# A minibinder against bacterial D-ribose pyranase

The starting design is a 68-residue helical minibinder that rests its first and third helices against a bacterial D-ribose pyranase.

Target: MKNAGLLNAPLNALIAELGHTDTLVIADAGLPIPLHVPRIDLAITPGFPDFRGVLDAVLAELCIEGATLAEEITTHNAALEKQIHHRLNQLMPAAIAPAYLSHEHFKARLQKVRGVVRTGECTPYANILLHCGVPF

Starting design: SNAYLYFLIIRNMMKDMGLNGIAEKFKRKSEESYEFFERFFSAFVEQLKKDGSPAATKKFFKEYMAKQ

Predicted complex (target, then binder):
């Protein structure tokens, strides 16, 4: 058993619901989330939890085969973009290069995602769409 | 509840701040007692609302865990 014995694992419950080809979004605090899309709101106070902290926690438990970012991150949040690329390059068995969409097209994809994990991240365009893979 | 996720994020924050001994004690105490984690988390959130700076956060981690 990998859990802490006394701490529940609600993220594992979310991940267990995800099937191959499902998509999950990790979002900054400002991303408009369609009303019908399941929301996991982790935001506690501005800046916590930050995007990178949530991404790292999710990727420790979720196998992905692809990732998508908004094009605008490159010009408006290059520091985070670099951190995301670094993290995706560390994935096993193989690194993942993210695909890019305009922010407007990224938002349109939200209509069909399995869920959105909302963070307290306050920097702009701090959103990633994760394409779920198989764990074997 | 998302308690496990917040536990992971906080433990990683402690490790990123060079507080590896505190991070291990935090893990052990949280595994032993859900009430410990709930009290810690409540106090941590209040600290963030007051002063969320890295220096204040690091001081909070040291001081809170020293009492445990």
């Amino acid at each position: 058993m990998k859990n802490a014995g006394l701490l529940n694992a609600p993220l594992n419950a979310l991940i267990a619901e995800l099937g191959h080809t499902d998509t999950l979004v990790i979002a900054d605090a400002g991303l408009p989330i369609p009303l019908h899309v399941p929301r996991i709101d982790l935001a506690i106070t501005p800046g916590f939890p930050d995007f990178r902290g949530v991404l790292d926690a999710v990727l420790a438990e979720l196998c992905i085969e692809g990732a998508t970012l908004a094009e605008e991150i490159t010009t408006h949040n290059a520091a985070l973009e670099k951190q995301i690329h670094h993290r995706l390059n560390q994935l096993m068995p193989a690194a993942i290069a993210p695909a890019y969409l305009s922010h407007e097209h990224f938002k349109a994809r939200l209509q069909k995602v399995r869920g959105v994990v909302r963070t307290g991240e306050c920097t702009p365009y701090a959103n990633i769409l994760l394409h779920c893979g198989v764990p074997f | 509840s998302n308690a496990y996720l917040y536990f992971l994020i906080i433990r990683n924050m402690m490790k990123d701040m060079g507080l590896n001994g505190i991070a291990e004690k935090f893990k052990r105490k949280s595994e032993e007692s859900y009430e410990f984690f709930e009290r810690f988390f409540s106090a941590f959130v209040e600290q963030l609302k007051k002063d969320g700076s890295p220096a204040a956060t690091k001081k909070f981690f040291k001081e809170y865990m020293a009492k445990q």

On binder helix 1, Asn2 and Leu5 lie against target Leu42, whose backbone hydrogen-bonds to binder Tyr6, while Ile9 meets target Phe48, Gly53 and Val54. Binder helix 3 covers target Ile44, Thr45 and Phe48 using Phe41, Phe44, Val45 and Leu48, and its Tyr34 reaches target Leu6. All structures and binding outcomes here are computed predictions, not measurements.

## Trial 1: p.Ile9His/p.Glu31Ile/p.Val45Phe

Binder Ile9 sits on target Phe48, Gly53 and Val54, binder Val45 touches target Ile44, and binder Glu31 has no steady partner. The variant is predicted to fall far short of the running best, still the starting design. No reliable pose emerges. Polar histidine or bulky phenylalanine could each disrupt the nonpolar contact area.

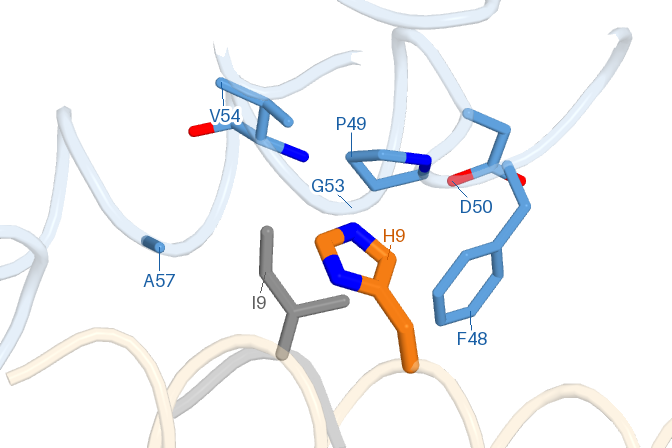
Binder p.Ile9His near target Phe48, Gly53 and Val54, with the old side chain gray, the new one orange and target residues blue. Here and below, any dashes link polar atoms that lie close in one sampled model; the text follows the consensus of the predictions, so the two can differ.

## Trial 2: p.Ser30Leu/p.Glu31Trp/p.Val45Leu

Binder Ser30 grazes target Leu6, binder Glu31 is free of the target, and binder Val45 meets target Ile44. Calculations indicate that these changes disfavor complex formation. Binder Leu45 keeps that contact, but Leu30 and Trp31 find no partner, and binder Tyr34 leaves target Leu6. The added hydrophobic bulk seems to go largely unused.

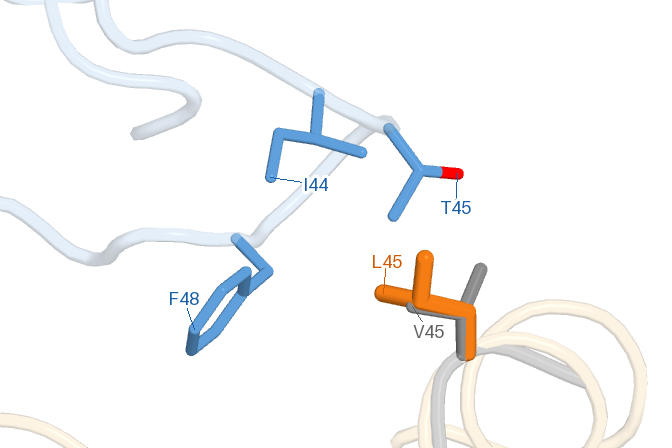
Binder p.Val45Leu beside target Ile44, Thr45 and Phe48.

## Trial 3: p.Ser30Met/p.Ser33Met/p.Val45Phe

Binder Ser30 brushes target Leu6, the loop residue Ser33 has no steady contact, and Val45 rests on target Ile44. Predicted affinity sinks far below the running best, and the complex cannot be placed confidently. Both variants with binder Phe45 behave this way, suggesting too little room for a ring, though neither isolates it.

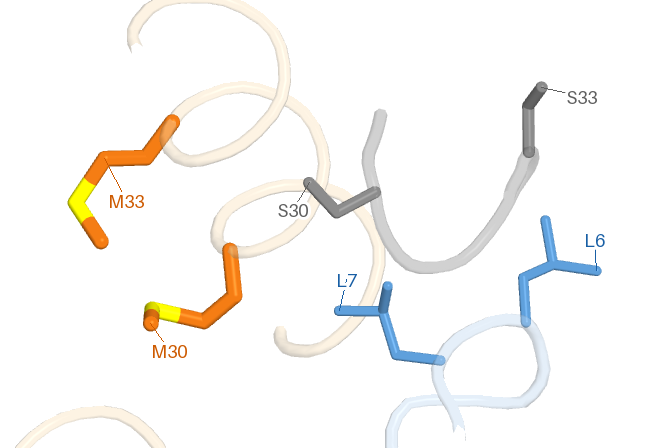
Binder p.Ser30Met/p.Ser33Met near target Leu6 and Leu7.

## Trial 4: p.Tyr4Gln/p.Phe7Leu

On binder helix 1, Tyr4 skims target Asn8, Asn12 and Glu61, while Phe7 has no lasting contact. The pair is expected to raise affinity and becomes the running best. Neither new side chain engages the target. Binder Leu8 gains target Ala57 and binder Ile10 gains target Phe48, while contacts with target Leu11 and Leu6 lapse. Smaller side chains may let the helix settle differently.

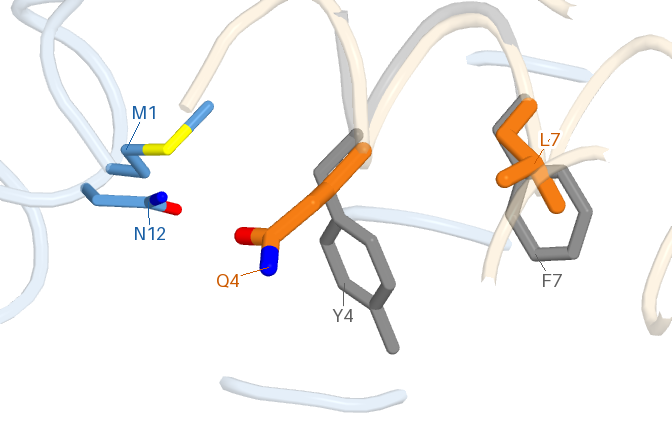
Binder p.Tyr4Gln/p.Phe7Leu with target Met1 and Asn12.

## Trial 5: p.Leu7Phe/p.Gly21Glu/p.Lys62Glu

Binder Leu7, Gly21 and Lys62, on helices 1, 2 and 4, all lack steady target contacts. In the model, these changes appear to leave binding about the same, and they are not kept. The replacements also stay clear of the target, which may explain why the added negative charge is tolerated.

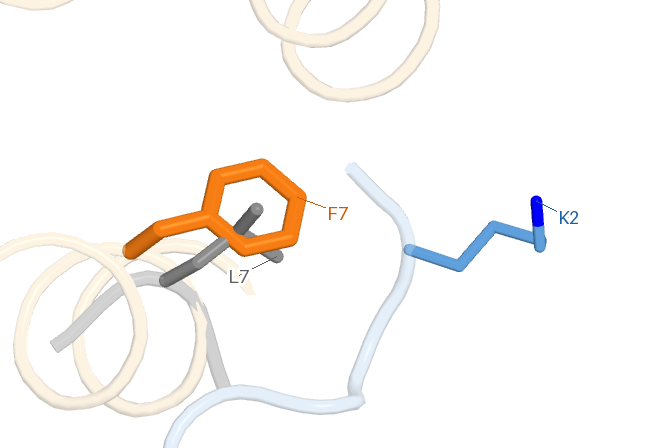
Binder p.Leu7Phe with target Lys2.

## Trial 6: p.Leu8Lys/p.Glu38Asp

Binder Leu8 lies on target Ala57, whereas binder Glu38 has no partner. The changes render the binder less sticky in the prediction. Binder Lys8 only grazes target Ala60, and the pose shifts: binder Ile9 loses target Val54, although binder Asn2 hydrogen-bonds to target Asn8. A charged side chain is probably a poor cover for alanine's methyl group.

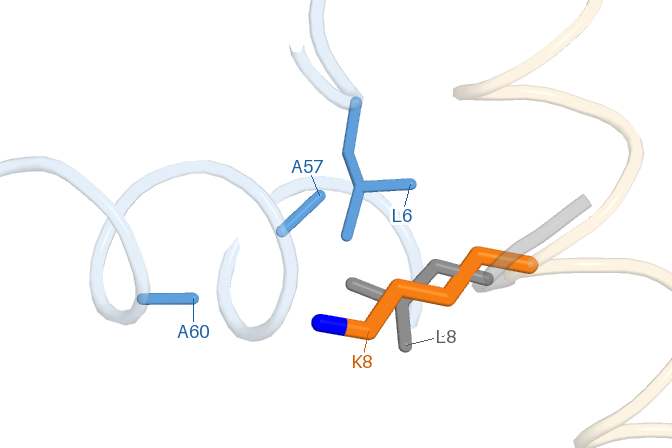
Binder p.Leu8Lys near target Leu6, Ala57 and Ala60.

## Trial 7: p.Leu8Phe/p.Phe44Leu

Binder Leu8 contacts target Ala57, and binder Phe44 contacts target Phe48. This variant is predicted to roughly match the running best, which stays in place. Binder Phe8 spreads across target Asp56, Ala57 and Ala60, but binder Leu44 hardly reaches target Phe48, and binder Ile9 loses it. A gain at one site may offset a loss at the other.

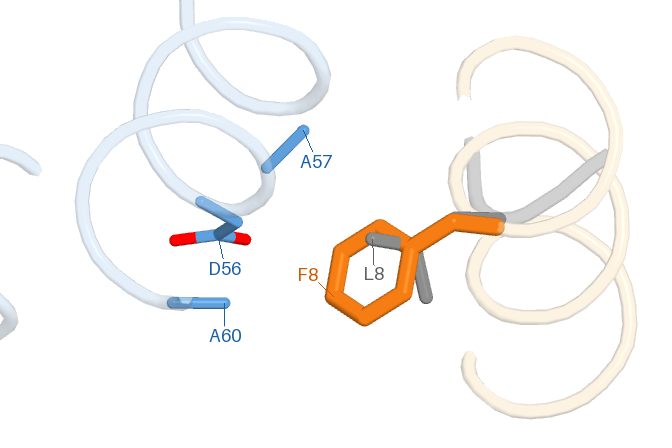
Binder p.Leu8Phe beside target Asp56, Ala57 and Ala60.

## Trial 8: p.Leu8Val/p.Tyr34Thr/p.Phe41Gly

Binder Leu8 meets target Ala57, binder Tyr34 brushes target Asn3 and Leu7, and binder Phe41 covers target Ile44 and Phe48. Calculations indicate that the trio strongly disfavors the complex. Binder Val8 scarcely reaches target Ala57, and Thr34 and Gly41 make no steady contact. All three shrink, probably leaving gaps, and glycine may also loosen helix 3.

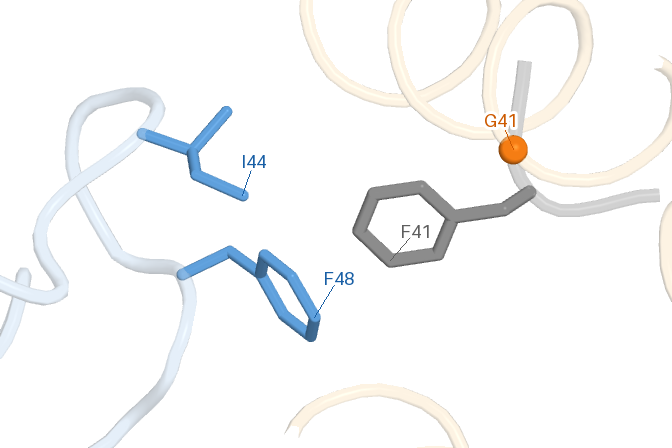
Binder p.Phe41Gly beside target Ile44 and Phe48.

## Trial 9: p.Gln4Tyr/p.Leu7Phe/p.Lys29Leu

Binder Gln4 and Leu7 on helix 1 and Lys29 on helix 2 have no steady target contacts. Predicted affinity rises above the running best, and all three changes are carried forward.

The pose shifts. Binder Phe7 now rests on target Leu6, and binder Tyr4 skims target Leu6, Leu11 and Glu61. Binder Asn2 hydrogen-bonds to target Asn12, binder Leu5 reaches target Ile15, and binder Ser30 forms a backbone hydrogen bond with target Leu6. Binder Ile10 and Phe41 let go of target Phe48, and binder Tyr6 of target Pro49.

Two changes restore starting residues, leaving Leu29 as the only difference from the start. It has no steady target contact, so any effect is presumably indirect, perhaps through the binder's own packing.

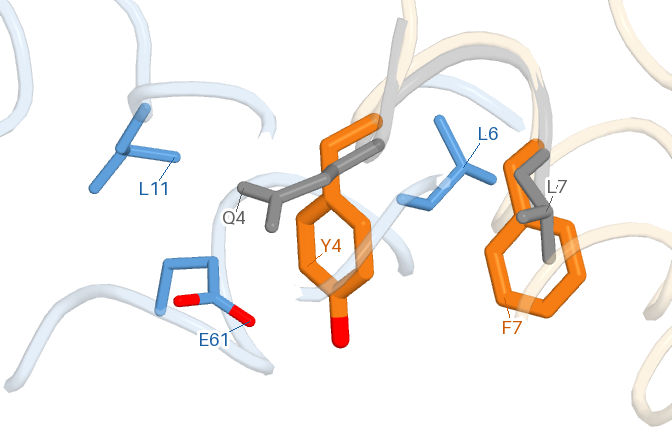
Binder p.Gln4Tyr/p.Leu7Phe with target Leu6, Leu11 and Glu61.

## Trial 10: p.Ala3Asn/p.Phe7Val/p.Lys49Ile

Binder Ala3 grazes target Leu6, binder Phe7 lies against it, and binder Lys49 brushes target Thr45. The changes are expected to lower affinity sharply. Binder Ile49 settles on target Thr45, but Asn3 and Val7 lose touch. In the shifted pose, binder Asn2 releases target Asn12 and Leu42, and binder Leu5 releases target Ile15. Valine may be too short to replace the ring.

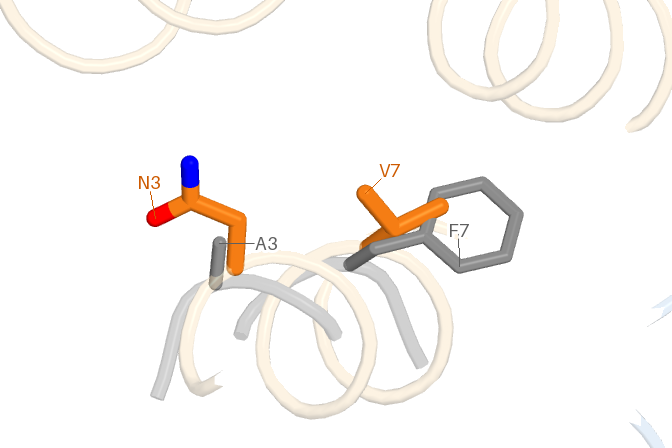
Binder p.Ala3Asn/p.Phe7Val, with no target residue close enough to draw.

## Trial 11: p.Phe7Thr/p.Ile9Val

Binder Phe7 touches target Leu6, and binder Ile9 fits against target Phe48, Pro49 and Val54. Modeled binding appears greatly impaired. Binder Thr7 has no partner, while Val9 keeps target Phe48 but trades Pro49 and Val54 for Gly53. The binder moves, again losing target Asn12 and Ile15 as partners for Asn2 and Leu5. Both replacements offer less nonpolar surface, a plausible cause.

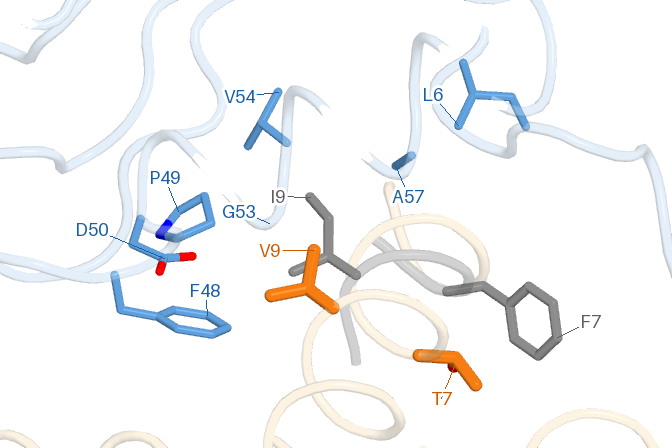
Binder p.Phe7Thr/p.Ile9Val near target Leu6, Phe48, Pro49 and Val54.

## Trial 12: p.Leu8Lys/p.Arg11Lys

Binder Leu8 sits on target Ala57, and binder Arg11 has no steady contact. The changes make the binder far less sticky in the prediction. Binder Lys8 merely skims target Ala57, Ala60 and Glu61, and Lys11 stays unengaged. As the pose shifts, binder Asn2 and Tyr6 lose their packing against target Leu42. The nearby glutamate apparently does not compensate for losing leucine's nonpolar contact.

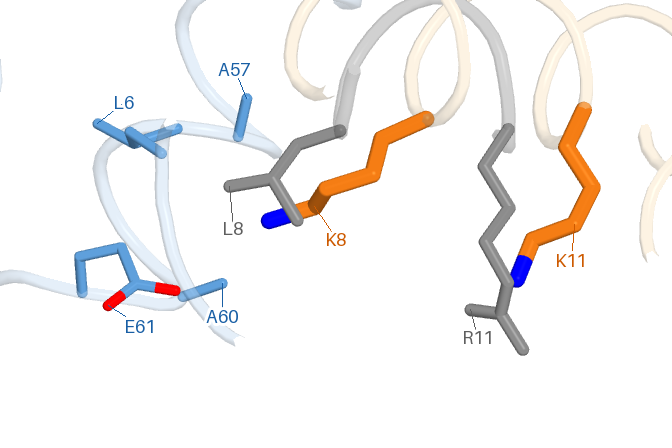
Binder p.Leu8Lys/p.Arg11Lys near target Ala57, Ala60 and Glu61.

## Trial 13: p.Phe7Met/p.Asn12Gln/p.Ser33Tyr

Binder Phe7 rests on target Leu6, while binder Asn12 and Ser33 brush target Asp56 and Gly5, respectively. The variant is predicted to underperform the running best by a wide margin. Binder Met7 and Gln12 lack partners, and Tyr33 only grazes target Met1. The shifted pose adds a salt bridge from binder Asp16 to target Arg52, seemingly too little to offset helix 1 losing contacts with target Leu6, Asn12, Ile15 and Ala57.

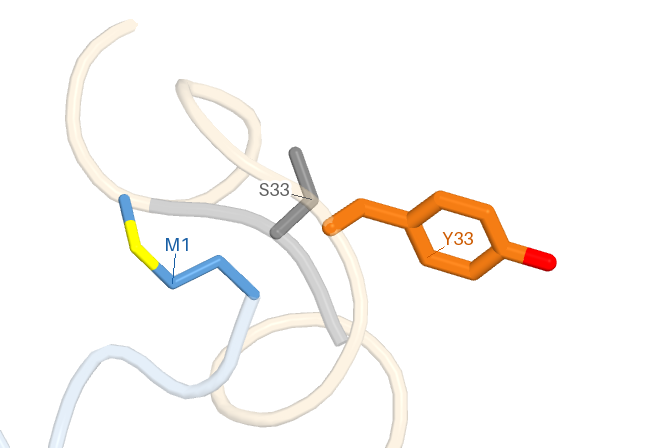
Binder p.Ser33Tyr with target Met1.

## Trial 14: p.Tyr4Phe/p.Leu8Met/p.Ser33Leu

Binder Tyr4 skims target Leu6, Leu11 and Glu61, binder Leu8 meets target Ala57, and binder Ser33 brushes target Gly5. Calculations indicate that complex formation is heavily disfavored. With no dependable pose, the contacts cannot explain why.

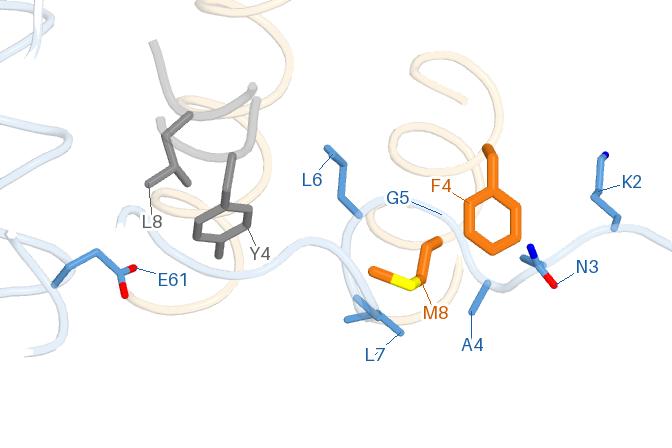
Binder p.Tyr4Phe/p.Leu8Met near target Leu6, Leu7 and Glu61.

## Trial 15: p.Tyr6Phe/p.Ser33Lys

Binder Tyr6 lies against target Leu42 and Ile44 and hydrogen-bonds to the Leu42 backbone, while binder Ser33 grazes target Gly5. Predicted affinity drops far below the running best. Binder Phe6 shifts onto target Ile44, Phe48 and Pro49, Lys33 has no partner, and binder Asn2 and Leu5 slip from target Asn12 and Ile15. The missing hydroxyl may have held helix 1 in register, though the lysine could also contribute.

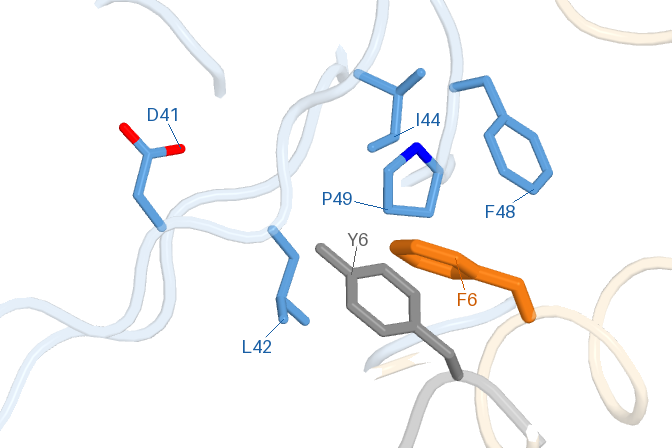
Binder p.Tyr6Phe near target Leu42, Ile44, Phe48 and Pro49.

## Trial 16: p.Phe41His/p.Leu48Asn

On binder helix 3, Phe41 covers target Ile44 and Leu48 covers target Phe48. The pair is expected to cut affinity severely, and no trustworthy pose is found. Two polar side chains facing this greasy patch would probably shed water without gaining hydrogen-bond partners.

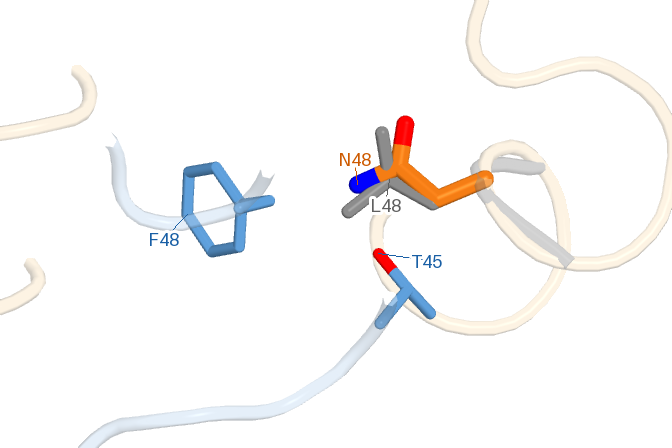
Binder p.Leu48Asn beside target Thr45 and Phe48.

## Trial 17: p.Ser1Thr/p.Leu8Tyr

Binder Ser1 makes backbone hydrogen bonds with target Pro10 and Asn12, and binder Leu8 touches target Ala57. In the model, binding appears much weaker. Binder Tyr8 keeps that contact, but Thr1 only brushes target Leu7, Ala9 and Asn12, and binder Asn2 and Leu5 lose their holds on target Asn12 and Ile15. Threonine's branch or tyrosine's bulk may displace the start of the helix.

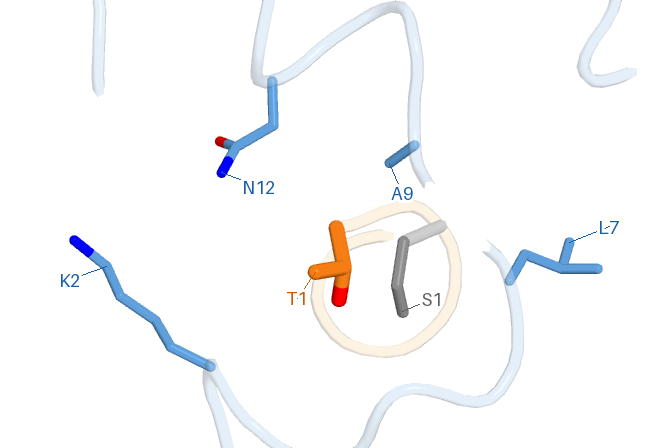
Binder p.Ser1Thr near target Leu7, Ala9 and Asn12.

## The final design

The best design overall comes from trial 9. It differs from the start only by p.Lys29Leu, yet it is predicted to bind far better, with a confidently modeled interface.

Final design: SNAYLYFLIIRNMMKDMGLNGIAEKFKRLSEESYEFFERFFSAFVEQLKKDGSPAATKKFFKEYMAKQ

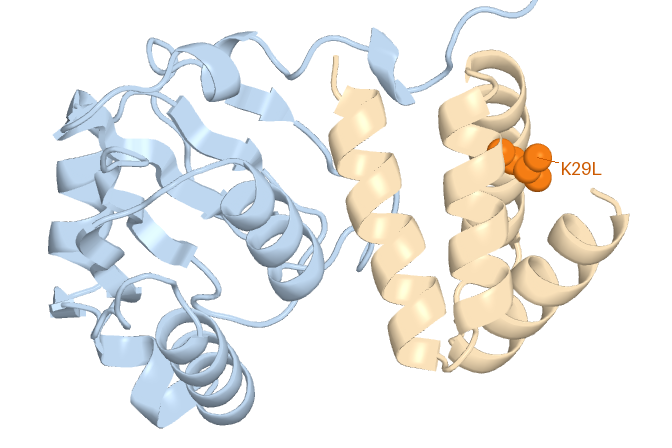
The final complex, with the target pale blue, the binder pale orange and the side chain that differs from the start as orange spheres.

## What this target wants

The predictions favor nonpolar cover over target Ile44, Phe48, Val54 and Ala57. Binder Ile9, Met13, Phe44 and Leu48 surround target Phe48, binder Phe41 and a compact Val45 meet target Ile44, and binder Leu8 covers target Ala57. Binder Tyr6 supplies both a ring and a hydrogen bond at target Leu42.

They also favor a firmly seated start to helix 1, with binder Ser1 and Asn2 hydrogen-bonded to target Asn12 and binder Leu5 on target Ile15, a contact missing from every later variant that has a pose. Target Leu6 is held by binder Phe7, Tyr34 and Phe37 and the backbone of Ser30. Leucine at binder position 29 appears to help from outside the interface.

The predictions argue against lysine at binder position 8, phenylalanine at 45, smaller or polar residues at 9, 41 and 48, and, in the final pose, loss of the ring at 7 or the hydroxyl at 6. Each of these changes is tried only alongside others, so its individual role remains an inference.